The surface this nanobody covers is built mostly from helices. Much of it is greasy, lined with methionine, leucine, isoleucine and valine side chains, but charged residues of both signs sit in and around that patch. A binder here has to fill the nonpolar ground and also answer the charges. The target is a DUF5333 domain-containing protein from Roseobacteraceae.

Target sequence: MSARLTYHVALIAMTLLATPALAQTQKLITEDTVIKEIMVQSLISTRLISECDTIAPRKAQLKKQTAEMVAYIDETGYGSAQIILLRDESYLAQLAQAADDMLSARGVDPNNTKALCAFGTAEIADKTALGKLMKNR

Starting nanobody: EVQLLESGGGLVQPGGSLRLSCAASGRISSLFFMAWFRQAPGKERELVSEIYNETAIFYADSVKGRFTISRDNSKNTLYLQMNSLKPEDTAVYYCNAIPQGGRRQGQYWGQGTLVTVSS

Here is the predicted structure of the unmutated complex.
């Protein structure tokens, strides 16, 4: 009967749950989607602030976002050898590509400054997660 | 193009303090990472501390609680406050920055400032 095989698999799975903490420490920080999304948002907000005279940073919110990332890093157990990887050239290129992909998916040409700045202004007005990091100048 | 210039190094006795400064030319707000590295004689260059945007994200275990990284965007300057200095902290200290704004540029390095901790 197939139901009896399910019970045996469940018993094996219970013994494997005795070591969940080791699985967390084996994860690469560069594969962590929580960190990637935070850093992509930070990249986009920084680009908008730099390229758009009409957009200014919300410094307290940017600081809060980074502090939340640091707390997440500590809670997840990433050590110094993992944290260093966030500055790796290939990872930073991946973030830049992800930022361009997000803008293109929204119909925003990343090479069009007027479109970029209009996008930033709309994000501010809509109080999106990204828009909360910036303000109109 | 970013140019980085360190200052504040020197000779100090054990237990003393120094404050390193790194003046950046260009727009510091487009620098996602700024960091201090150090290289002691005969050793590999090591990351001492790193700031992401305006928040410290890394301290080497050997400096935690003694060193504080900070950045002042109004002065385009990165700082390293070094307290309770030990002979093991003797090294050339380098400022490092990685710009971001959708560009794939390499890292920028200063020429270094020497810190000697000796009685």
């Amino acid at each position: 009967m197939s139901a009896r095989l399910t019970y045996h698999v469940a018993l094996i799975a219970m013994t494997l749950l005795a070591t969940p903490a080791l699985a967390q420490t084996q994860k690469l920080i560069t594969e962590d989607t929580v960190i990637k999304e935070i850093m992509v948002q930070s990249l986009i907000s920084t680009r908008l602030i730099s390229e758009c005279d009409t957009i200014a940073p919300r410094k307290a919110q940017l600081k809060k976002q980074t502090a939340e990332m640091v707390a997440y890093i500590d809670e997840t157990g990433y050590g110094s050898a993992q944290i260093i990887l966030l500055r790796d050239e290939s990872y930073l290129a991946q973030l830049a590509q992800a930022a361009d992909d997000m803008l293109s998916a929204r119909g925003v040409d990343p090479n069009n400054t007027k479109a970029l700045c209009a996008f930033g202004t709309a994000e501010i007005a809509d109080k999106t997660a990204l828009g909360k990091l910036m303000k109109n100048r | 193009e970013v140019q980085l210039l360190e200052s504040g190094g020197g000779l100090v006795q054990p237990g003393g303090s120094l404050r390193l400064s790194c003046a950046a030319s260009g727009r510091i707000s487009s620098l996602f990472f700024m960091a201090w590295f150090r290289q002691a004689p005969g050793k590999e260059r090591e990351l001492v501390s790193e700031i992401y945007n305006e928040t410290a994200i890394f301290y080497a275990d050997s400096v935690k609680g003694r060193f504080t990284i900070s950045r002042d965007n109004s002065k385009n300057t990165l700082y390293l406050q070094m307290n309770s200095l030990k002979p093991e902290d003797t090294a050339v200290y380098y400022c490092n920055a990685i710009p971001q704004g959708g560009r794939r540029q390499g890292q920028y390095w200063g020429q270094g400032t020497l810190v000697t901790v000796s009685s």

Numbering runs sequentially along each chain. In the starting design, CDR1 places Phe32 and Phe33 against the target's Met39, Leu43 and Leu86. CDR2 brings Tyr52 to the target's Met39 and Met69, and Phe58 to its Ser80 and Ile83, while Glu50 forms a salt bridge with the target's Arg87. From CDR3, Ile98 rests on the target's Arg87 and Leu92, and Asn96 and Gln107 hydrogen-bond to Arg87.

All structures and outcomes here are computed: each effect comes from a structure prediction model's view of the interface, and no experiment has confirmed any of them. Each variant is compared with the current lead, the best design up to that point.

### Variant 1: Y52R and G102L

This variant joined Y52R in CDR2 with G102L in CDR3, and it scored below the starting design. Tyr52 had lain against the target's Met39, Ser42 and Met69, with a hydrogen bond to Ser42. Arg52 kept that bond and added others to the target's Gln65 and Thr66, but gave up both methionines. A likely reason is that a charged side chain suits this nonpolar ground less well than an aromatic ring. Leu102 found no steady partner, so its share is unclear. The starting design remained the current lead.

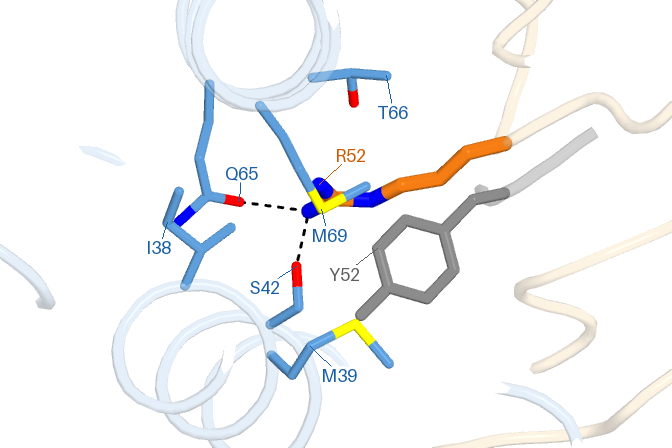
Close-up of Y52R, with the old side chain in gray, the new one in orange and target residues including Met39, Ser42, Thr66 and Met69 in blue. Here and below, any dashes link polar atoms that lie close in one sampled model; the text counts only contacts that most of the models share.

### Variant 2: L31I, N53V and A56P

Three substitutions came together: L31I in CDR1, and N53V and A56P in CDR2. Predicted affinity increased, and this variant became the current lead. Asn53 had made only marginal contact with the target's Ser42 and Thr66, whereas Val53 settled against Thr66. Residue 31 had no steady contact before or after, and residue 56 stayed at the edge of the target's Val70. Nearby, the binder's Thr55 gained contact with Val70 and its Phe58 with Ile84. Exchanging a polar side chain for a nonpolar one at position 53 may have helped, though the three effects cannot be separated.

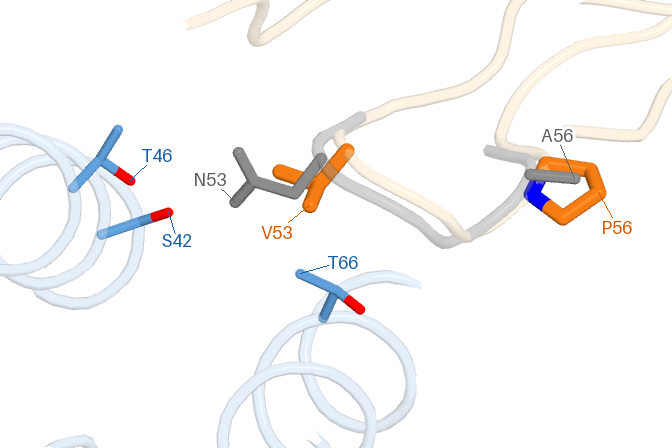
Close-up of N53V and A56P beside the target's Ser42, Thr46 and Thr66.

### Variant 3: E50Q, T55V and N96Y

The substitutions E50Q, T55V and N96Y were predicted to destabilize the complex strongly. In the current lead, Glu50 formed a salt bridge with the target's Arg87. Gln50 still reached Arg87 through a hydrogen bond, but had no charge to offer it. Val55 kept its contacts with the target's Thr66 and Val70 but lost the hydrogen bond to Thr66, and Tyr96 lost the one Asn96 had made to Arg87. Weaker polar pairing, above all around Arg87, is the probable cause, with no way to divide the blame. The current lead was kept.

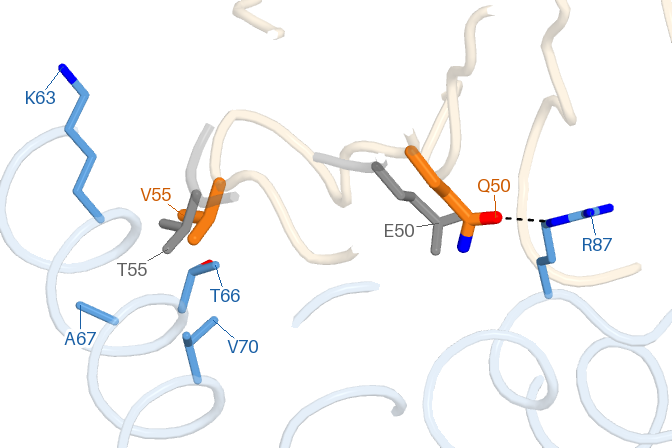
Close-up of T55V and E50Q, with the target's Thr66, Val70 and Arg87 among the residues drawn.

### Variant 4: S30R and F33L

With S30R and F33L, both in CDR1, predicted affinity decreased sharply. Phe33 had been lodged against the target's Met39, Leu86 and Leu92; Leu33 made only glancing contact in that area. Arg30 gained a contact with the target's Thr46, while the neighboring Phe32 lost Ser42 and Thr46. The smaller, non-aromatic side chain at position 33 probably filled its site less well, although S30R may have contributed. The current lead did not change.

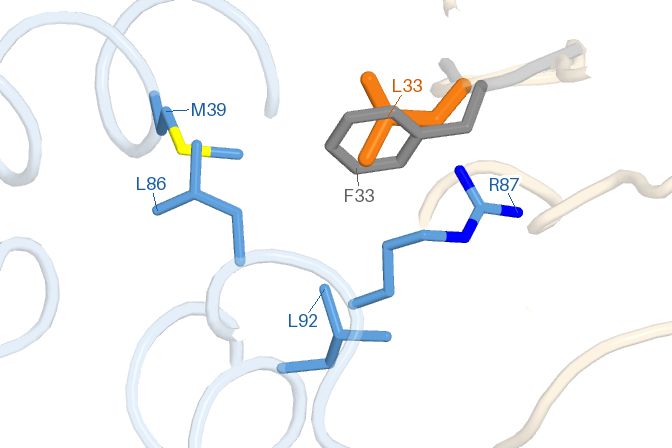
Close-up of F33L among the target's Met39, Leu86, Arg87 and Leu92.

### Variant 5: I57R, F58I and I98L

This variant carried I57R and F58I in CDR2 and I98L in CDR3, and it scored far below the current lead. The whole predicted pose shifted. Ile57 had touched the target's Ile83, but Arg57 lay against Thr66 and Met69 instead. Ile58 kept only Ile83 of the three residues Phe58 had covered, losing Ser80 and Ile84, and Leu98 kept Leu92 but not Arg87. Putting a charge at position 57 and a smaller side chain at 58 plausibly weakened the nonpolar contact, but the shift blurs any finer reading. The current lead carried on.

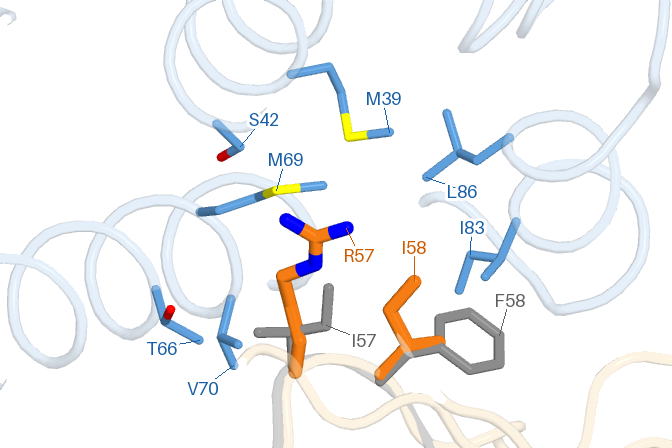
Close-up of I57R and F58I, the old binder laid onto the new pose, near the target's Thr66, Met69 and Ile83.

### Variant 6: F32L, T55L and R103L

F32L, T55L and R103L, one in each CDR, were together predicted to destabilize the complex by a wide margin, again with a shifted pose. Leu32 held on to the target's Leu43 but lost Ser42 and Thr46. Leu55 still touched Thr66 but could not keep the hydrogen bond Thr55 had made there. Arg103 had formed a salt bridge with the target's Glu51, despite sitting near the like-charged Arg47; Leu103 could not replace it. Lost polar and charged pairing is a reasonable explanation, shared among the three. The current lead stood.

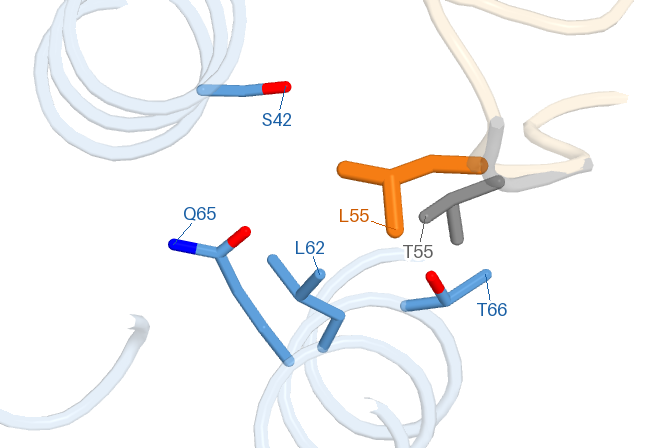
Close-up of T55L, the old binder laid onto the new pose, with the target's Ser42, Leu62, Gln65 and Thr66.

### Variant 7: F33V, Y52W and I98E

Combining F33V, Y52W and I98E sent predicted affinity down steeply. The model could not place this variant reliably on the target, so its new contacts cannot be read. What was at stake is clearer: Phe33 and Tyr52 had both touched the target's Met39, and Ile98 had rested on Arg87 and Leu92. Placing a negative charge at position 98, next to nonpolar Leu92, may have been costly, but no single substitution can be blamed. The current lead remained in place.

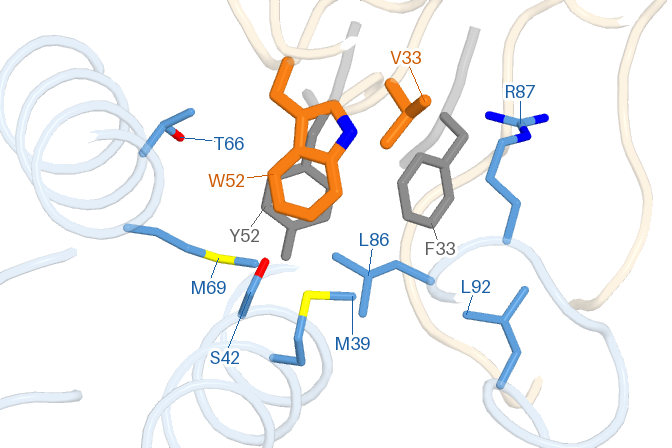
Close-up of Y52W and F33V, with the target's Met39, Met69, Leu86 and Leu92 among the residues drawn.

### Variant 8: S30T, F32Y and P56N

S30T and F32Y in CDR1, with P56N in CDR2, scored below the current lead. Thr30 gained contact with the target's Thr46. Tyr32 used its side chain to hydrogen-bond to the backbone of the target's Met39, yet of Phe32's earlier neighbors it kept Leu43 and lost Ser42 and Thr46. Asn56 stayed as marginal as Pro56 had been. Elsewhere, Thr55 lost Val70 and Phe58 lost Ile84. The added hydrogen bond apparently did not make up for the reduced nonpolar contact. The current lead was unchanged.

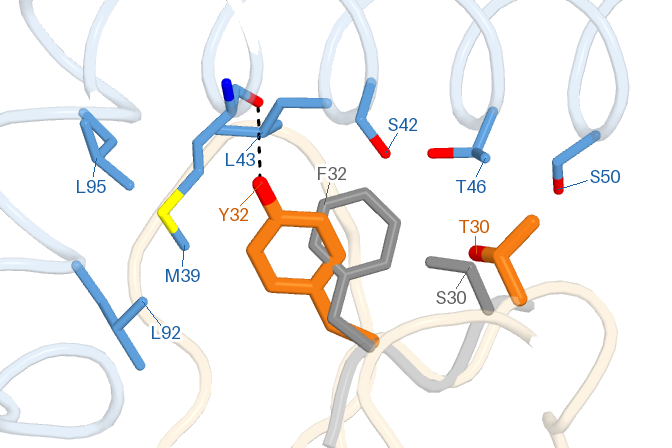
Close-up of F32Y and S30T near the target's Met39, Ser42, Leu43 and Thr46.

### Variant 9: Y52L and F58R

The pair Y52L and F58R, both in CDR2, was predicted to destabilize the complex severely. Leu52 touched only the target's Thr66, losing Met39, Met69 and the hydrogen bond to Ser42. Arg58 stayed near Ser80 and Ile84 but lost Ile83. Nearby contacts thinned too, with Ile57 no longer reaching Ile83. A charged side chain at position 58, among isoleucines, is a plausible culprit, but Y52L was not tested alone. The current lead was retained.

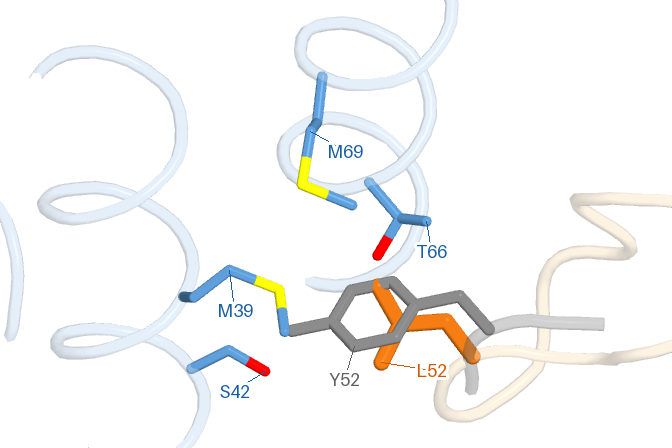
Close-up of Y52L beside the target's Met39, Ser42, Thr66 and Met69.

### Variant 10: T55G, I57L and F58Y

Three neighboring CDR2 residues changed at once, through T55G, I57L and F58Y. The variant scored above the current lead and replaced it. Gly55 lost the hydrogen bond to the target's Thr66 and nearly all contact with it. Leu57 kept Ile57's contact with Ile83, and Tyr58 kept all of Phe58's: Ser80, Ile83 and Ile84. Meanwhile the backbone of Tyr52 gained a hydrogen bond to Thr66. That may offset the one lost at position 55, but the contacts do not fully explain the gain or show which substitution brought it.

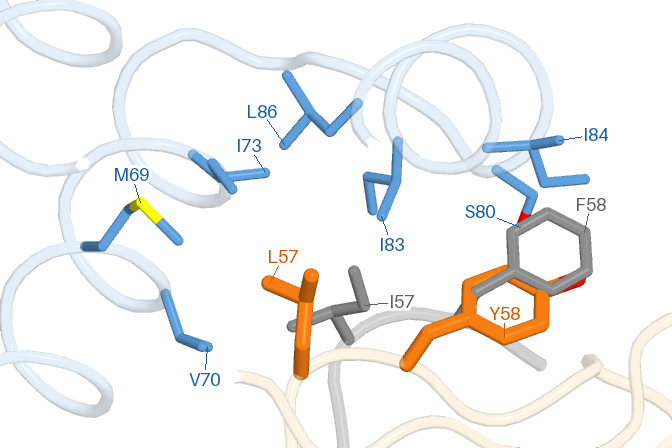
Close-up of F58Y and I57L near the target's Ser80, Ile83 and Ile84.

### Variant 11: E50Y, R103D and Q107Y

E50Y, R103D and Q107Y together caused a large drop in predicted affinity. Tyr50 lay against the target's Ile83 and Arg87 and its side chain hydrogen-bonded to the backbone of Ile83, but the salt bridge from Glu50 to Arg87 was gone. Arg103 had paired with the target's Asp100 and hydrogen-bonded to Asn111; Asp103, with its charge reversed, held no steady contact. Tyr107 still hydrogen-bonded to Arg87, now to its backbone. The loss of two salt bridges is the likeliest reason. The current lead was kept.

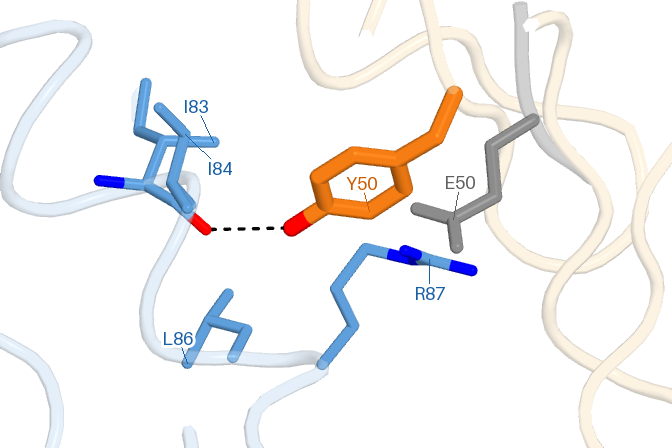
Close-up of E50Y with the target's Ile83, Ile84, Leu86 and Arg87.

### Variant 12: G55Y, L57F and Y58Q

In this variant, G55Y, L57F and Y58Q altered the same CDR2 stretch again, and it ranked below the current lead. Tyr55 gained contact with the target's Thr66, and Phe57 spread across Met69, Val70, Ile73, Ile83 and Leu86. Gln58, however, kept only Ile83, losing Ser80 and Ile84. Contact gained at two positions did not rescue the design, perhaps because a polar, non-aromatic side chain served poorly at position 58. The current lead stayed.

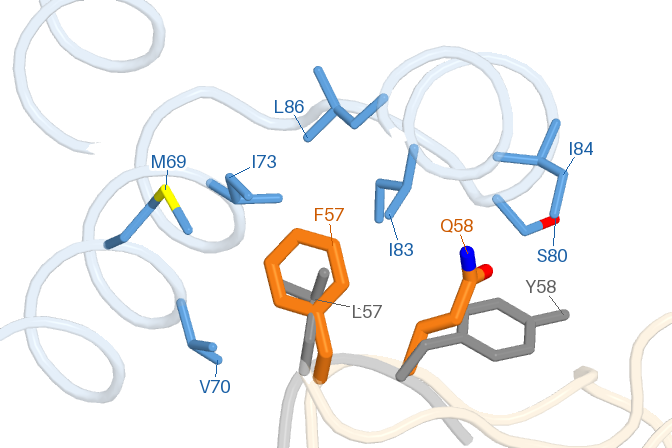
Close-up of L57F and Y58Q among the target's Met69, Val70, Ser80, Ile83 and Ile84.

### Variant 13: Y52H, R103W and Q107M

Y52H, R103W and Q107M left predicted affinity essentially unchanged. His52 held Thr66 and Met69 and hydrogen-bonded to Ser42 and Thr66, but lost contact with Met39. Trp103 gave up the salt bridge to the target's Asp100 and lay against Glu89, Leu92 and Ala93 instead. Met107 lost the hydrogen bond to Arg87. New nonpolar contact from Trp103 may have balanced the lost polar pairing. With no gain, the current lead was not replaced.

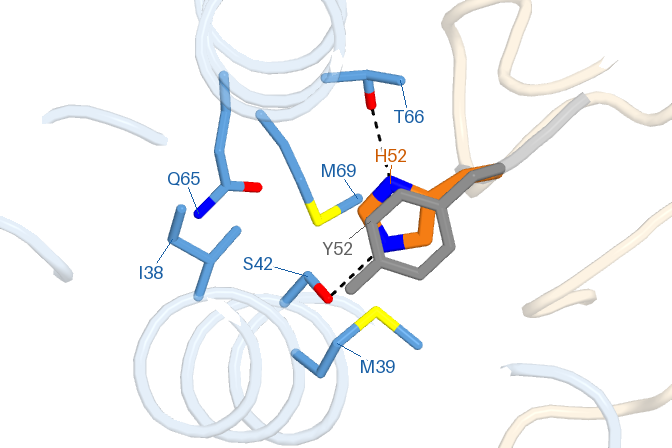
Close-up of Y52H near the target's Met39, Ser42, Thr66 and Met69.

### Variant 14: Y52L and P99Q

With Y52L in CDR2 and P99Q in CDR3, the complex was predicted to be more stable, and this variant became the current lead. On paper Leu52 gave up a good deal: it kept the target's Met39 but lost Ser42, Thr66 and Met69, along with both hydrogen bonds. Residue 99 had no steady contact before or after. The gains lay elsewhere in CDR3, where Gln100 reached Leu43 and Leu92, and Arg103 exchanged its salt bridge with Asp100 for a hydrogen bond to Thr113. The contacts do not clearly account for the improvement.

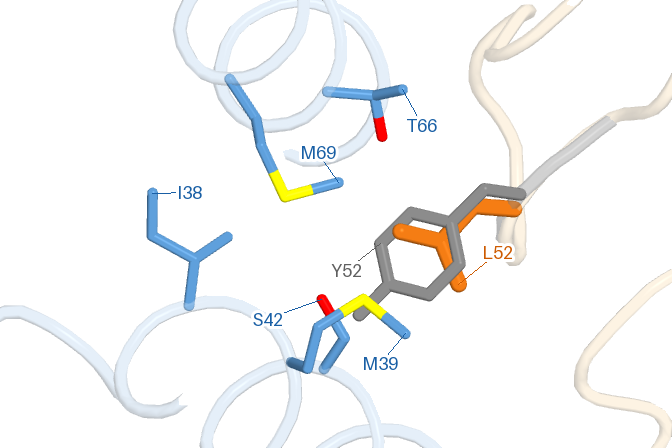
Close-up of Y52L beside the target's Met39, Ser42, Thr66 and Met69.

### Variant 15: S29P, E54K and I98E

S29P, E54K and I98E, one in each CDR, scored far below the current lead. The model again found no dependable placement, so only the lost contacts can be discussed. Ser29 had touched the target's Ser50, Glu54 had lain along Lys59 and Leu62, and Ile98 had covered Arg87 and Leu92. Lys54 would bring a positive charge toward the target's Lys59, a plausible source of repulsion, but the three effects remain entangled. The current lead held.

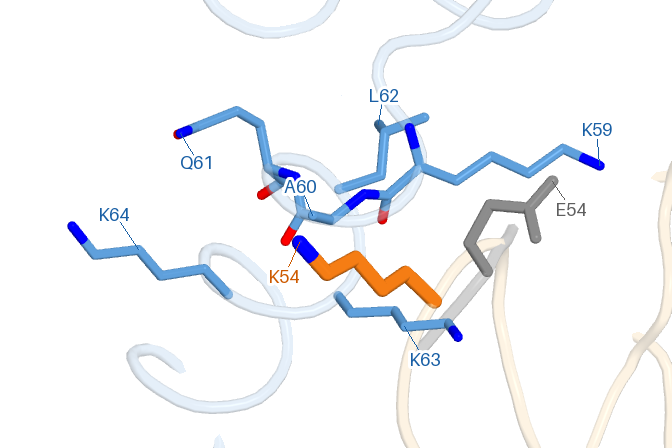
Close-up of E54K, the variant laid onto the earlier design's pose, with the target's Lys59, Leu62 and Lys63 among the residues drawn.

### The final design

The best design overall was the variant carrying Y52L and P99Q on top of the two earlier improvements. It was predicted to bind far better than the starting nanobody.

Final nanobody: EVQLLESGGGLVQPGGSLRLSCAASGRISSIFFMAWFRQAPGKERELVSEILVEGPLYYADSVKGRFTISRDNSKNTLYLQMNSLKPEDTAVYYCNAIQQGGRRQGQYWGQGTLVTVSS

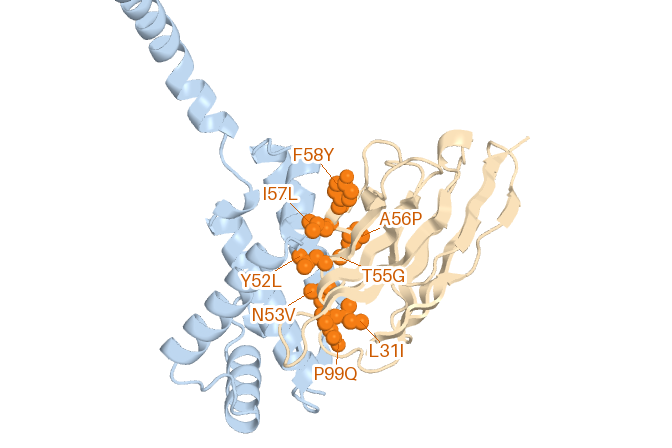
The whole final complex, with the target in pale blue, the binder in pale orange and the side chains that differ from the start shown as orange spheres.

### What this target wants from a binder

The predictions favor a nonpolar core ringed by well-matched charges. In CDR1, they favor phenylalanine at 32 and 33, against the target's Met39, Leu43 and Leu86; every replacement tried there came in a losing set. In CDR2, an aromatic at 58 suits Ser80, Ile83 and Ile84, while isoleucine, arginine and glutamine there all accompanied losses. Leucine at 57 fits beside Ile83. In CDR3, isoleucine at 98 serves Leu92 and Arg87, and glutamate there went with two failed placements.

Glu50 looks important for its salt bridge with Arg87, since both replacements accompanied large losses. Asn96 also supports Arg87, though it was tested only once, in company. Arg103 can pair with acidic residues of the target, but tryptophan was tolerated there in one combination, so the need is not absolute.

Some positions remain open. Leucine at 52 appeared in both a losing and a winning set, so its value seems to depend on its surroundings. Glycine at 55 came with a gain, and bulkier side chains there with losses, but never alone. The predictions advise against positive charge at 54, 57 or 58, and against judging a substitution by how much contact it adds.